Edits to a minibinder against a HEPN domain-containing protein

The target was a HEPN domain-containing protein from a Saprospiraceae bacterium.

Target sequence: MVNQNVQQLLAEGSDLVHFAEQELTRANEDVVTFLACNNIKRAINNYLSAYIESNGLNTPHNPTPDNLLRMCQSLDKKFANLDFHALSCSHEKGANNFCLEVEHVQECLDLAYMTRNLVIDKIKI

Starting binder sequence: SAADNYAVARLGADKLLNRGMSEDGKQHLMKDIVIDLEEAVSSPEGKRLAQEAKEAYENGDSVEKFVSIVRKILALA

In silico complex, binder last:
Amino acid sequence: MVNQNVQQLLAEGSDLVHFAEQELTRANEDVVTFLACNNIKRAINNYLSAYIESNGLNTPHNPTPDNLLRMCQSLDKKFANLDFHALSCSHEKGANNFCLEVEHVQECLDLAYMTRNLVIDKIKI
Amino acid sequence: SAADNYAVARLGADKLLNRGMSEDGKQHLMKDIVIDLEEAVSSPEGKRLAQEAKEAYENGDSVEKFVSIVRKILALA
């Protein structure tokens, strides 16, 4: 039985993915890549947190995609198949590690799909 | 995180001032900045300024006025 907080994290993650998808459909001059990137990173945090909490554990202090992934890997080595290098697309020192190119945002979005699918598969109902 | 929301708001404010976006695009970006800032602010002054930014956007105030309010919020962070 999946608890309410896990279900809420999954639903919020999917909403964030949807918002990033919608951003990428705007006219080219109106696409705001760092907004989509932020939403994608938050979605990944939600999916990984849902997995951790489904195992009865608390998320780490100051959760990031990397520290959440490491914790998930310690619980199930299938999470080692996720490669988060796409989430480190900082081109400028002050860019706060946001993707600034549409092609990089699409890579991050694809990674969010992979993360969601793995988490859903491993959270067995 | 709050830090990520502030960073997005900073980059968004800079983009609003650079020509190139449609008026509809600017409206969507201002709305999204307000949402991120409302989530991130924790102090009473930050919350007041976030409400002021929301009102500026909703009242159709100039982009420059909206950005000035956002930058005040960022200075508190």
């Amino acid at each position: 039985m999946v608890n309410q907080n896990v279900q809420q994290l999954l639903a919020e993650g999917s909403d964030l993915v949807h918002f990033a998808e919608q951003e990428l459909t705007r006219a080219n001059e109106d696409v705001v890549t760092f907004l989509a990137c932020n939403n994608i990173k938050r979605a990944i945090n939600n999916y990984l947190s849902a997995y951790i909490e489904s195992n009865g554990l608390n998320t780490p202090h100051n959760p990031t995609p990397d520290n959440l992934l490491r914790m998930c890997q310690s619980l199930d080595k299938k999470f080692a198949n996720l490669d988060f290098h796409a989430l480190s697309c900082s081109h400028e020192k002050g860019a706060n590690n946001f993707c600034l190119e549409v092609e990089h945002v699409q890579e991050c979005l694809d990674l969010a799909y992979m993360t969601r699918n793995l988490v859903i598969d491993k959270i067995k109902i | 995180s709050a830090a990520d929301n502030y960073a997005v708001a900073r980059l968004g404010a800079d983009k609003l001032l650079n020509r190139g976006m449609s008026e509809d695009g600017k409206q969507h970006l201002m709305k999204d900045i307000v949402i991120d800032l409302e989530e991130a602010v924790s102090s009473p002054e930050g919350k007041r300024l976030a409400q002021e930014a929301k009102e500026a956007y909703e009242n159709g105030d100039s982009v420059e006025k909206f950005v000035s309010i956002v930058r005040k919020i960022l200075a508190l962070a």

All structures and binding effects described here were inferred by computation rather than observed.

Trial 1. Leu11Lys altered a residue in the binder's first helix that lay against target Phe34 and Phe98. Adding this edit was predicted to weaken binding, and the starting design remained the baseline. Lysine still reached both rings, but its charged tip probably suited this aromatic surface less well than a fully nonpolar side chain.

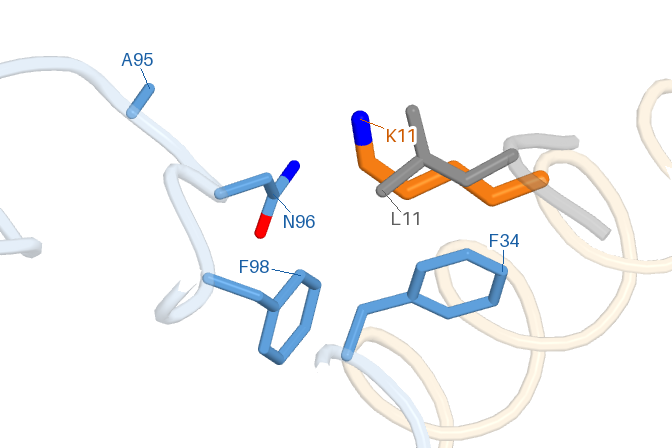
Leu11Lys near target Phe34 and Phe98, with the old side chain in gray, the new one in orange and target residues in blue. The close-ups each come from a single predicted structure, whose polar contacts are dashed; the description keeps to bonds found in a majority of the models.

Trial 2. Ser22Thr changed a binder loop residue that made side-chain and backbone hydrogen bonds to target Asp30. With threonine swapped in, predicted binding matched the baseline, and the edit was not kept. Both bonds survived, presumably because threonine holds its hydroxyl equally close to the backbone. Added contact with target Glu29 and Asp30 brought no evident benefit.

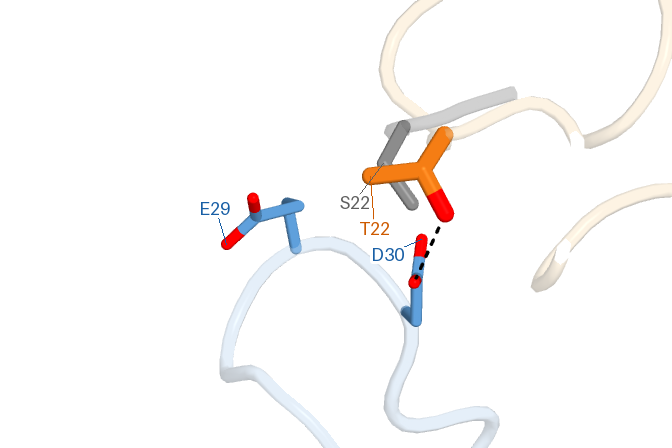
Ser22Thr beside target Glu29 and Asp30.

Trial 3. Leu11Pro/Lys15Gln/Asp36His combined three edits. Leu11 had contacted the two target phenylalanines, Lys15 had rested on target Val32 and Phe34, and Asp36, in the second helix, had grazed target Leu35, Asn38 and Arg42. In the model, the set appeared to leave the binder far worse at binding, and it was discarded. No reliable bound arrangement emerged. Proline may have disrupted the first helix, although its effect was not isolated.

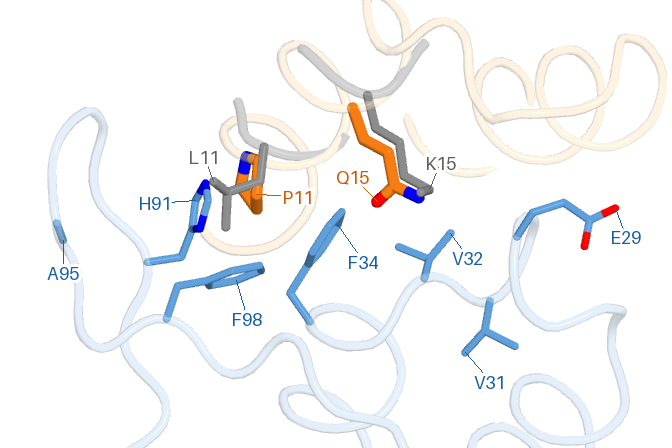
Leu11Pro and Lys15Gln with target Val32, Phe34 and Phe98.

Trial 4. Leu11Ser again replaced the leucine facing target Phe34 and Phe98. Introducing serine was expected to make binding much weaker, so leucine stayed. The binder could not be placed with confidence. Small, polar serine probably left uncovered an aromatic surface that lysine's carbon chain could still partly cover.

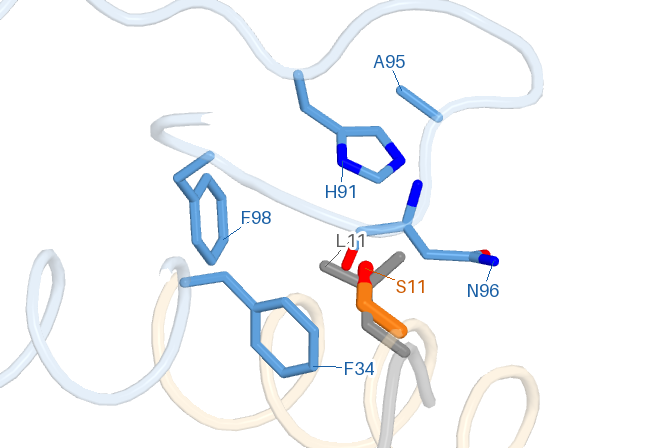
Leu11Ser near target Phe34 and Phe98.

Trial 5. Ala7Phe/His28Asp/Asp32Leu spanned the binder's first two helices. Ala7 had nestled against target Asn96 and Phe98, His28 had leaned on and hydrogen-bonded to target Arg26, and Asp32 had touched target Leu35 while lying near the like-charged Glu23. With these substitutions the binder ended up far weaker in the prediction, and none was retained. Its position on the target was uncertain. Crowding at position 7 or loss of the histidine's contacts could have contributed, but the effects were inseparable.

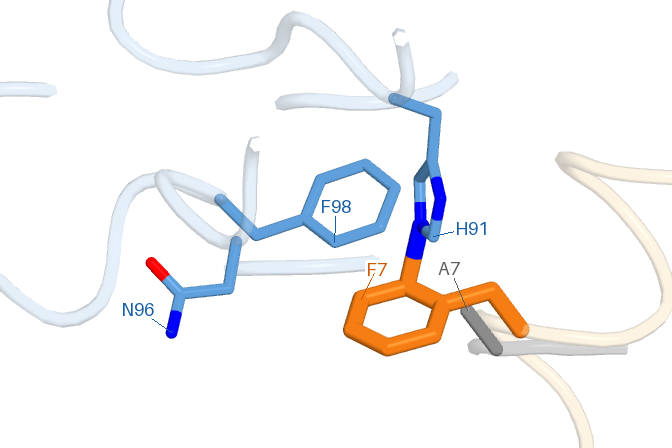
Ala7Phe near target Asn96 and Phe98.

Trial 6. His28Tyr changed only the histidine paired with target Arg26. In the model, this appeared to leave the binder much worse at binding, and the baseline stood. No dependable complex was obtained. The larger ring, with its polar group farther out, may have been unable to reproduce histidine's hydrogen bond.

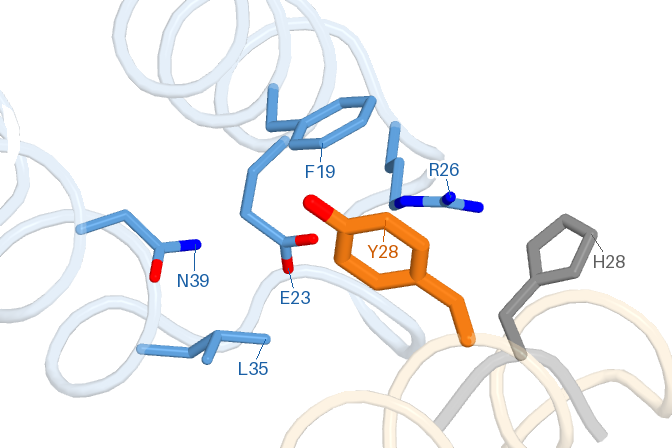
His28Tyr with target Glu23, Arg26 and Leu35.

Trial 7. Ser22Tyr replaced the loop serine bonded to target Asp30. Adding tyrosine was predicted to weaken binding greatly, and it was rejected. The model settled on no trustworthy binding mode. Tyrosine has a hydroxyl, but at the end of a bulky ring, probably too distant to serve as those of serine and threonine did.

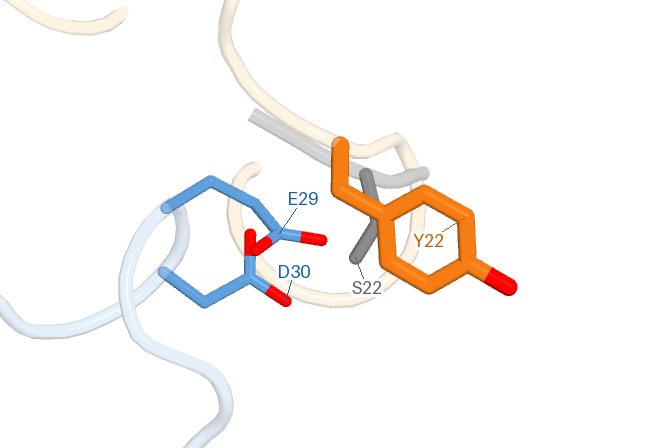
Ser22Tyr, overlaid on the baseline pose, near target Glu29 and Asp30.

Trial 8. Met30Lys/Asp32Asn/Glu38Leu fell within the binder's second helix. Met30 and Glu38 had made no consistent target contact, whereas Asp32 had touched target Leu35 close to the acidic Glu23. With all three swapped in, the design ended up a far stronger predicted binder and became the baseline. Asn32 kept the Leu35 contact, binder His28 gained a hydrogen bond to target Glu23, and Lys30 and Leu38 stayed off the interface. Relief of repulsion between two carboxylates was a plausible explanation, but the other two edits may have contributed through the binder's own fold.

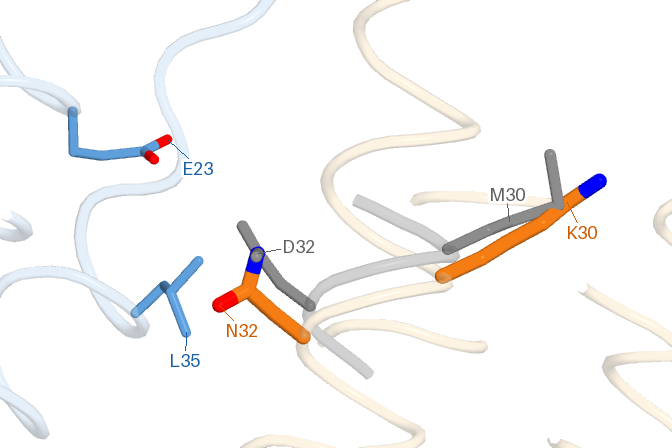
Asp32Asn and Met30Lys, shown with target Glu23 and Leu35.

Trial 9. Ala53Leu lay in the binder's third helix, where alanine had no regular contact with the target. In the model, it appeared to leave the binder no better or worse at binding, and it was dropped. Leucine also remained clear of the target, which probably explained the indifference. Binder Val8 picked up contact with target Leu35, without apparent benefit.

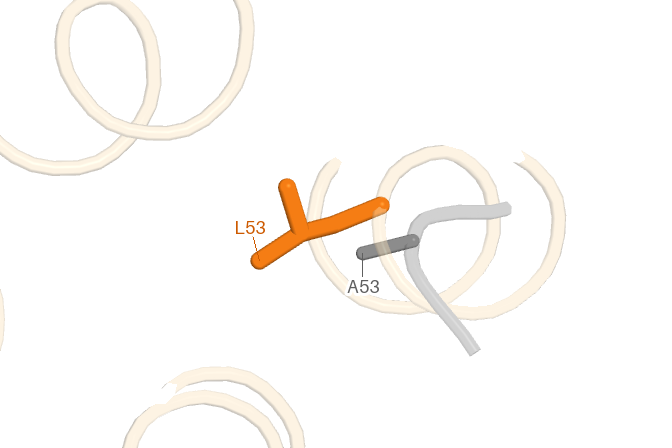
Ala53Leu, with no target residue near enough to be drawn.

Trial 10. Asp14Glu lengthened an acidic side chain in the first helix that did not consistently touch the target. The addition was expected to make essentially no difference to binding and was not adopted. Glutamate formed no lasting contact either, so the target likely encountered much the same surface.

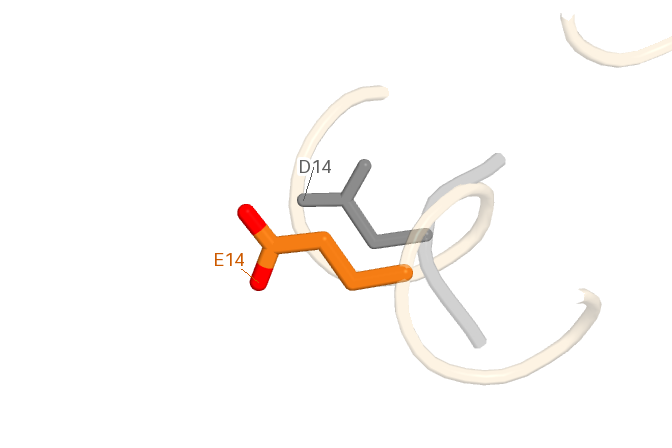
Asp14Glu, with no target residue in range.

Trial 11. Ser22Ala removed the loop hydroxyl that bonded to target Asp30. With alanine in place, the design ended up a much weaker binder in the calculation, and serine was retained. No convincing placement on the target remained. Together with the threonine and tyrosine results, this suggested that the site needed a hydroxyl on a short side chain, and that small size alone was insufficient.

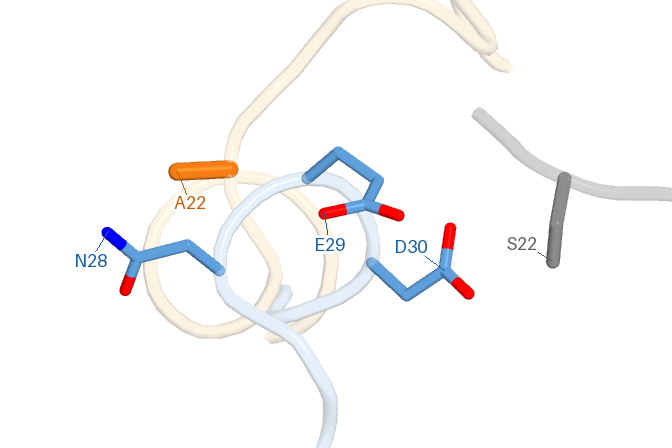
Ser22Ala, overlaid on the baseline pose, near target Glu29 and Asp30.

Trial 12. His28Tyr was repeated on the current baseline, where histidine hydrogen-bonded to both target Glu23 and Arg26 and lay along the arginine. In the model, the edit appeared to leave the binder worse at binding, and it was set aside. Tyrosine bonded to Glu23 and touched target Arg26 and Leu35, but lost the hydrogen bond to Arg26. The extra nonpolar contact seemingly did not compensate.

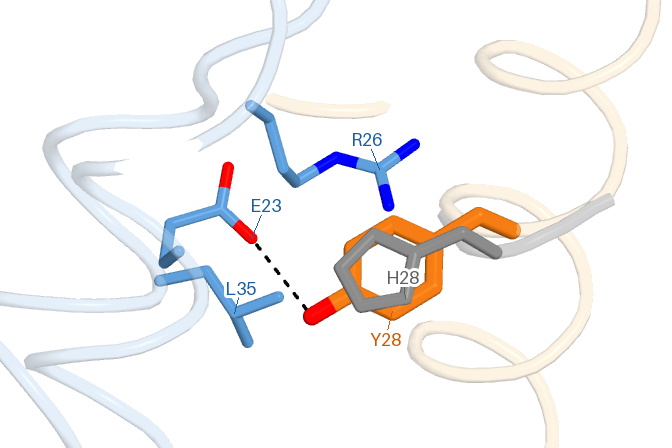
His28Tyr among target Glu23, Arg26 and Leu35.

Trial 13. Asp36Asn neutralized a binder residue that only brushed target Leu35, Asn38 and Arg42. Adding it was predicted to leave binding about the same, and the baseline was unchanged. Asparagine still skimmed Leu35 and Asn38 but no longer Arg42, while binder Asp4 gained contact with target Phe98. The charge at position 36 therefore seemed to matter little.

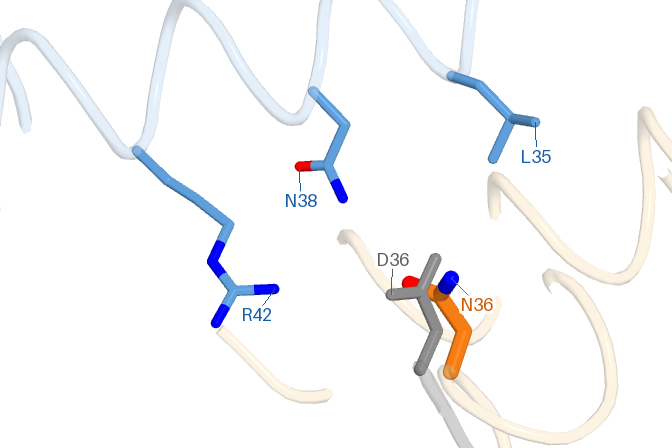
Asp36Asn facing target Leu35, Asn38 and Arg42.

Trial 14. Asp4Glu/His28Tyr/Glu39Ile altered three polar contacts. In the baseline, Asp4 in the first helix and Glu39 in the second formed salt bridges with target Lys41 and Arg42, respectively, and His28 bonded to target Glu23 and Arg26. After the swap, predicted binding was far weaker, and the set was abandoned. Glu4 rested on target Phe98, Tyr28 merely leaned on Arg26, and Ile39 lost touch with the target, although binder Asn5 gained a hydrogen bond to Arg42. The drop exceeded that for His28Tyr alone, suggesting that losing one or both salt bridges added to the cost.

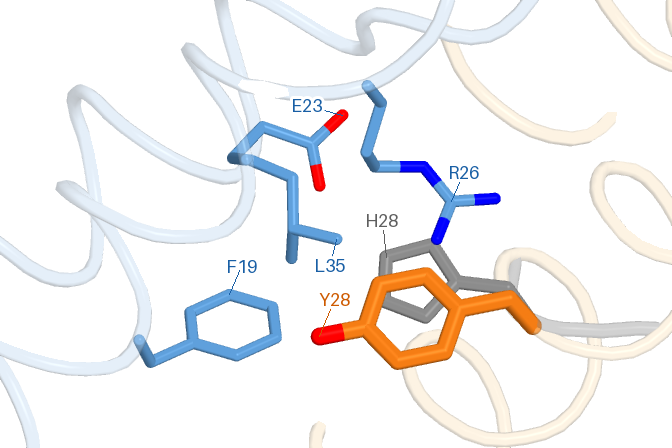
His28Tyr from the triple edit, near target Glu23, Arg26 and Leu35.

Trial 15. Asp36Leu placed a nonpolar side chain where aspartate had lightly touched target Leu35, Asn38 and Arg42. In the model, it appeared to leave the binder better at binding, and this design became the baseline. Leucine met the same three residues just as lightly, so the contacts did not explain the gain. Since asparagine had made no difference, leucine's hydrophobicity or helix preference was a likelier cause than charge removal.

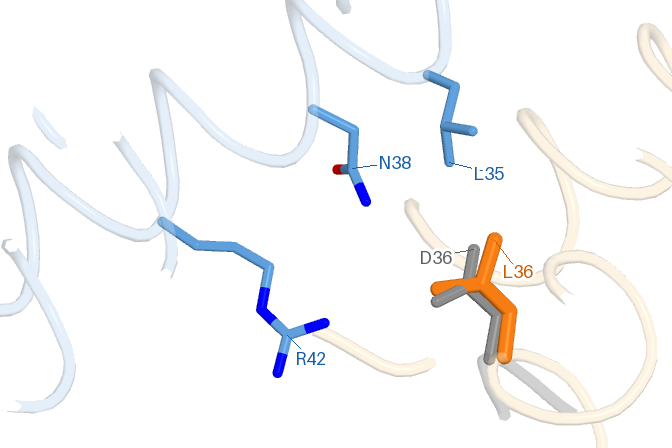
Asp36Leu facing target Leu35, Asn38 and Arg42.

Trial 16. His28Gln replaced the histidine linking target Glu23 and Arg26 with a flexible amide. Adding glutamine was expected to weaken binding, and histidine was kept. Gln28 still lay against Arg26 but made neither hydrogen bond. As with tyrosine, the result suggested that the compact imidazole ring positioned its polar atoms particularly well here.

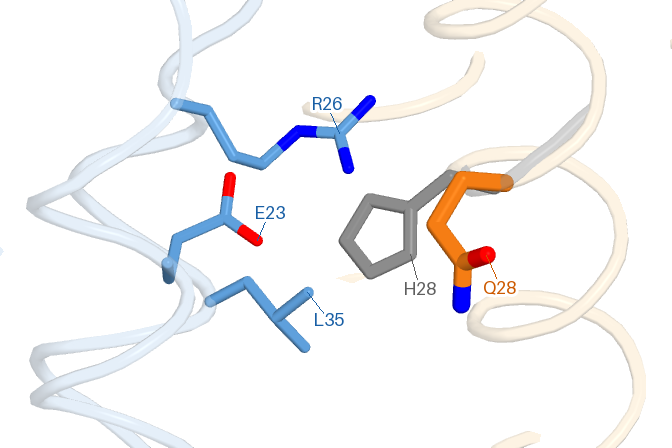
His28Gln with target Glu23, Arg26 and Leu35.

The best design overall came from trial 15 and carried Met30Lys/Asp32Asn/Asp36Leu/Glu38Leu. It was predicted to bind far better than the starting design, with a confidently modelled interface.

Final binder sequence: SAADNYAVARLGADKLLNRGMSEDGKQHLKKNIVILLLEAVSSPEGKRLAQEAKEAYENGDSVEKFVSIVRKILALA

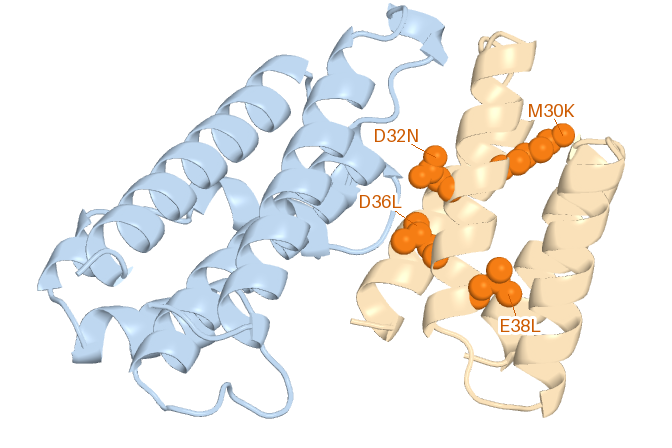
The final complex, with the target in pale blue, the binder in pale orange and the side chains that differ from the start as orange spheres.

The predictions favored nonpolar cover for target Val32, Phe34, Leu35 and Phe98, supplied by binder Ala7, Val8, Leu11, Leu29 and the carbon chain of Lys15. At position 11, leucine was preferred to charged or small polar side chains. Target Asp30 called for serine or threonine at binder position 22, where alanine and tyrosine were strongly disfavored. Target Glu23 and Arg26 were best served by histidine at binder position 28, rather than tyrosine or glutamine.

On evidence from combined edits only, the predictions also favored neutral asparagine over aspartate at binder position 32, near target Glu23, and keeping binder Asp4 and Glu39 opposite target Lys41 and Arg42. Leucine was preferred at binder position 36, on the edge of the interface, while the edits at noncontacting positions 14 and 53 offered nothing. The changes to avoid were those that exposed the target's aromatic patch or disturbed the hydrogen bonds at binder positions 22 and 28.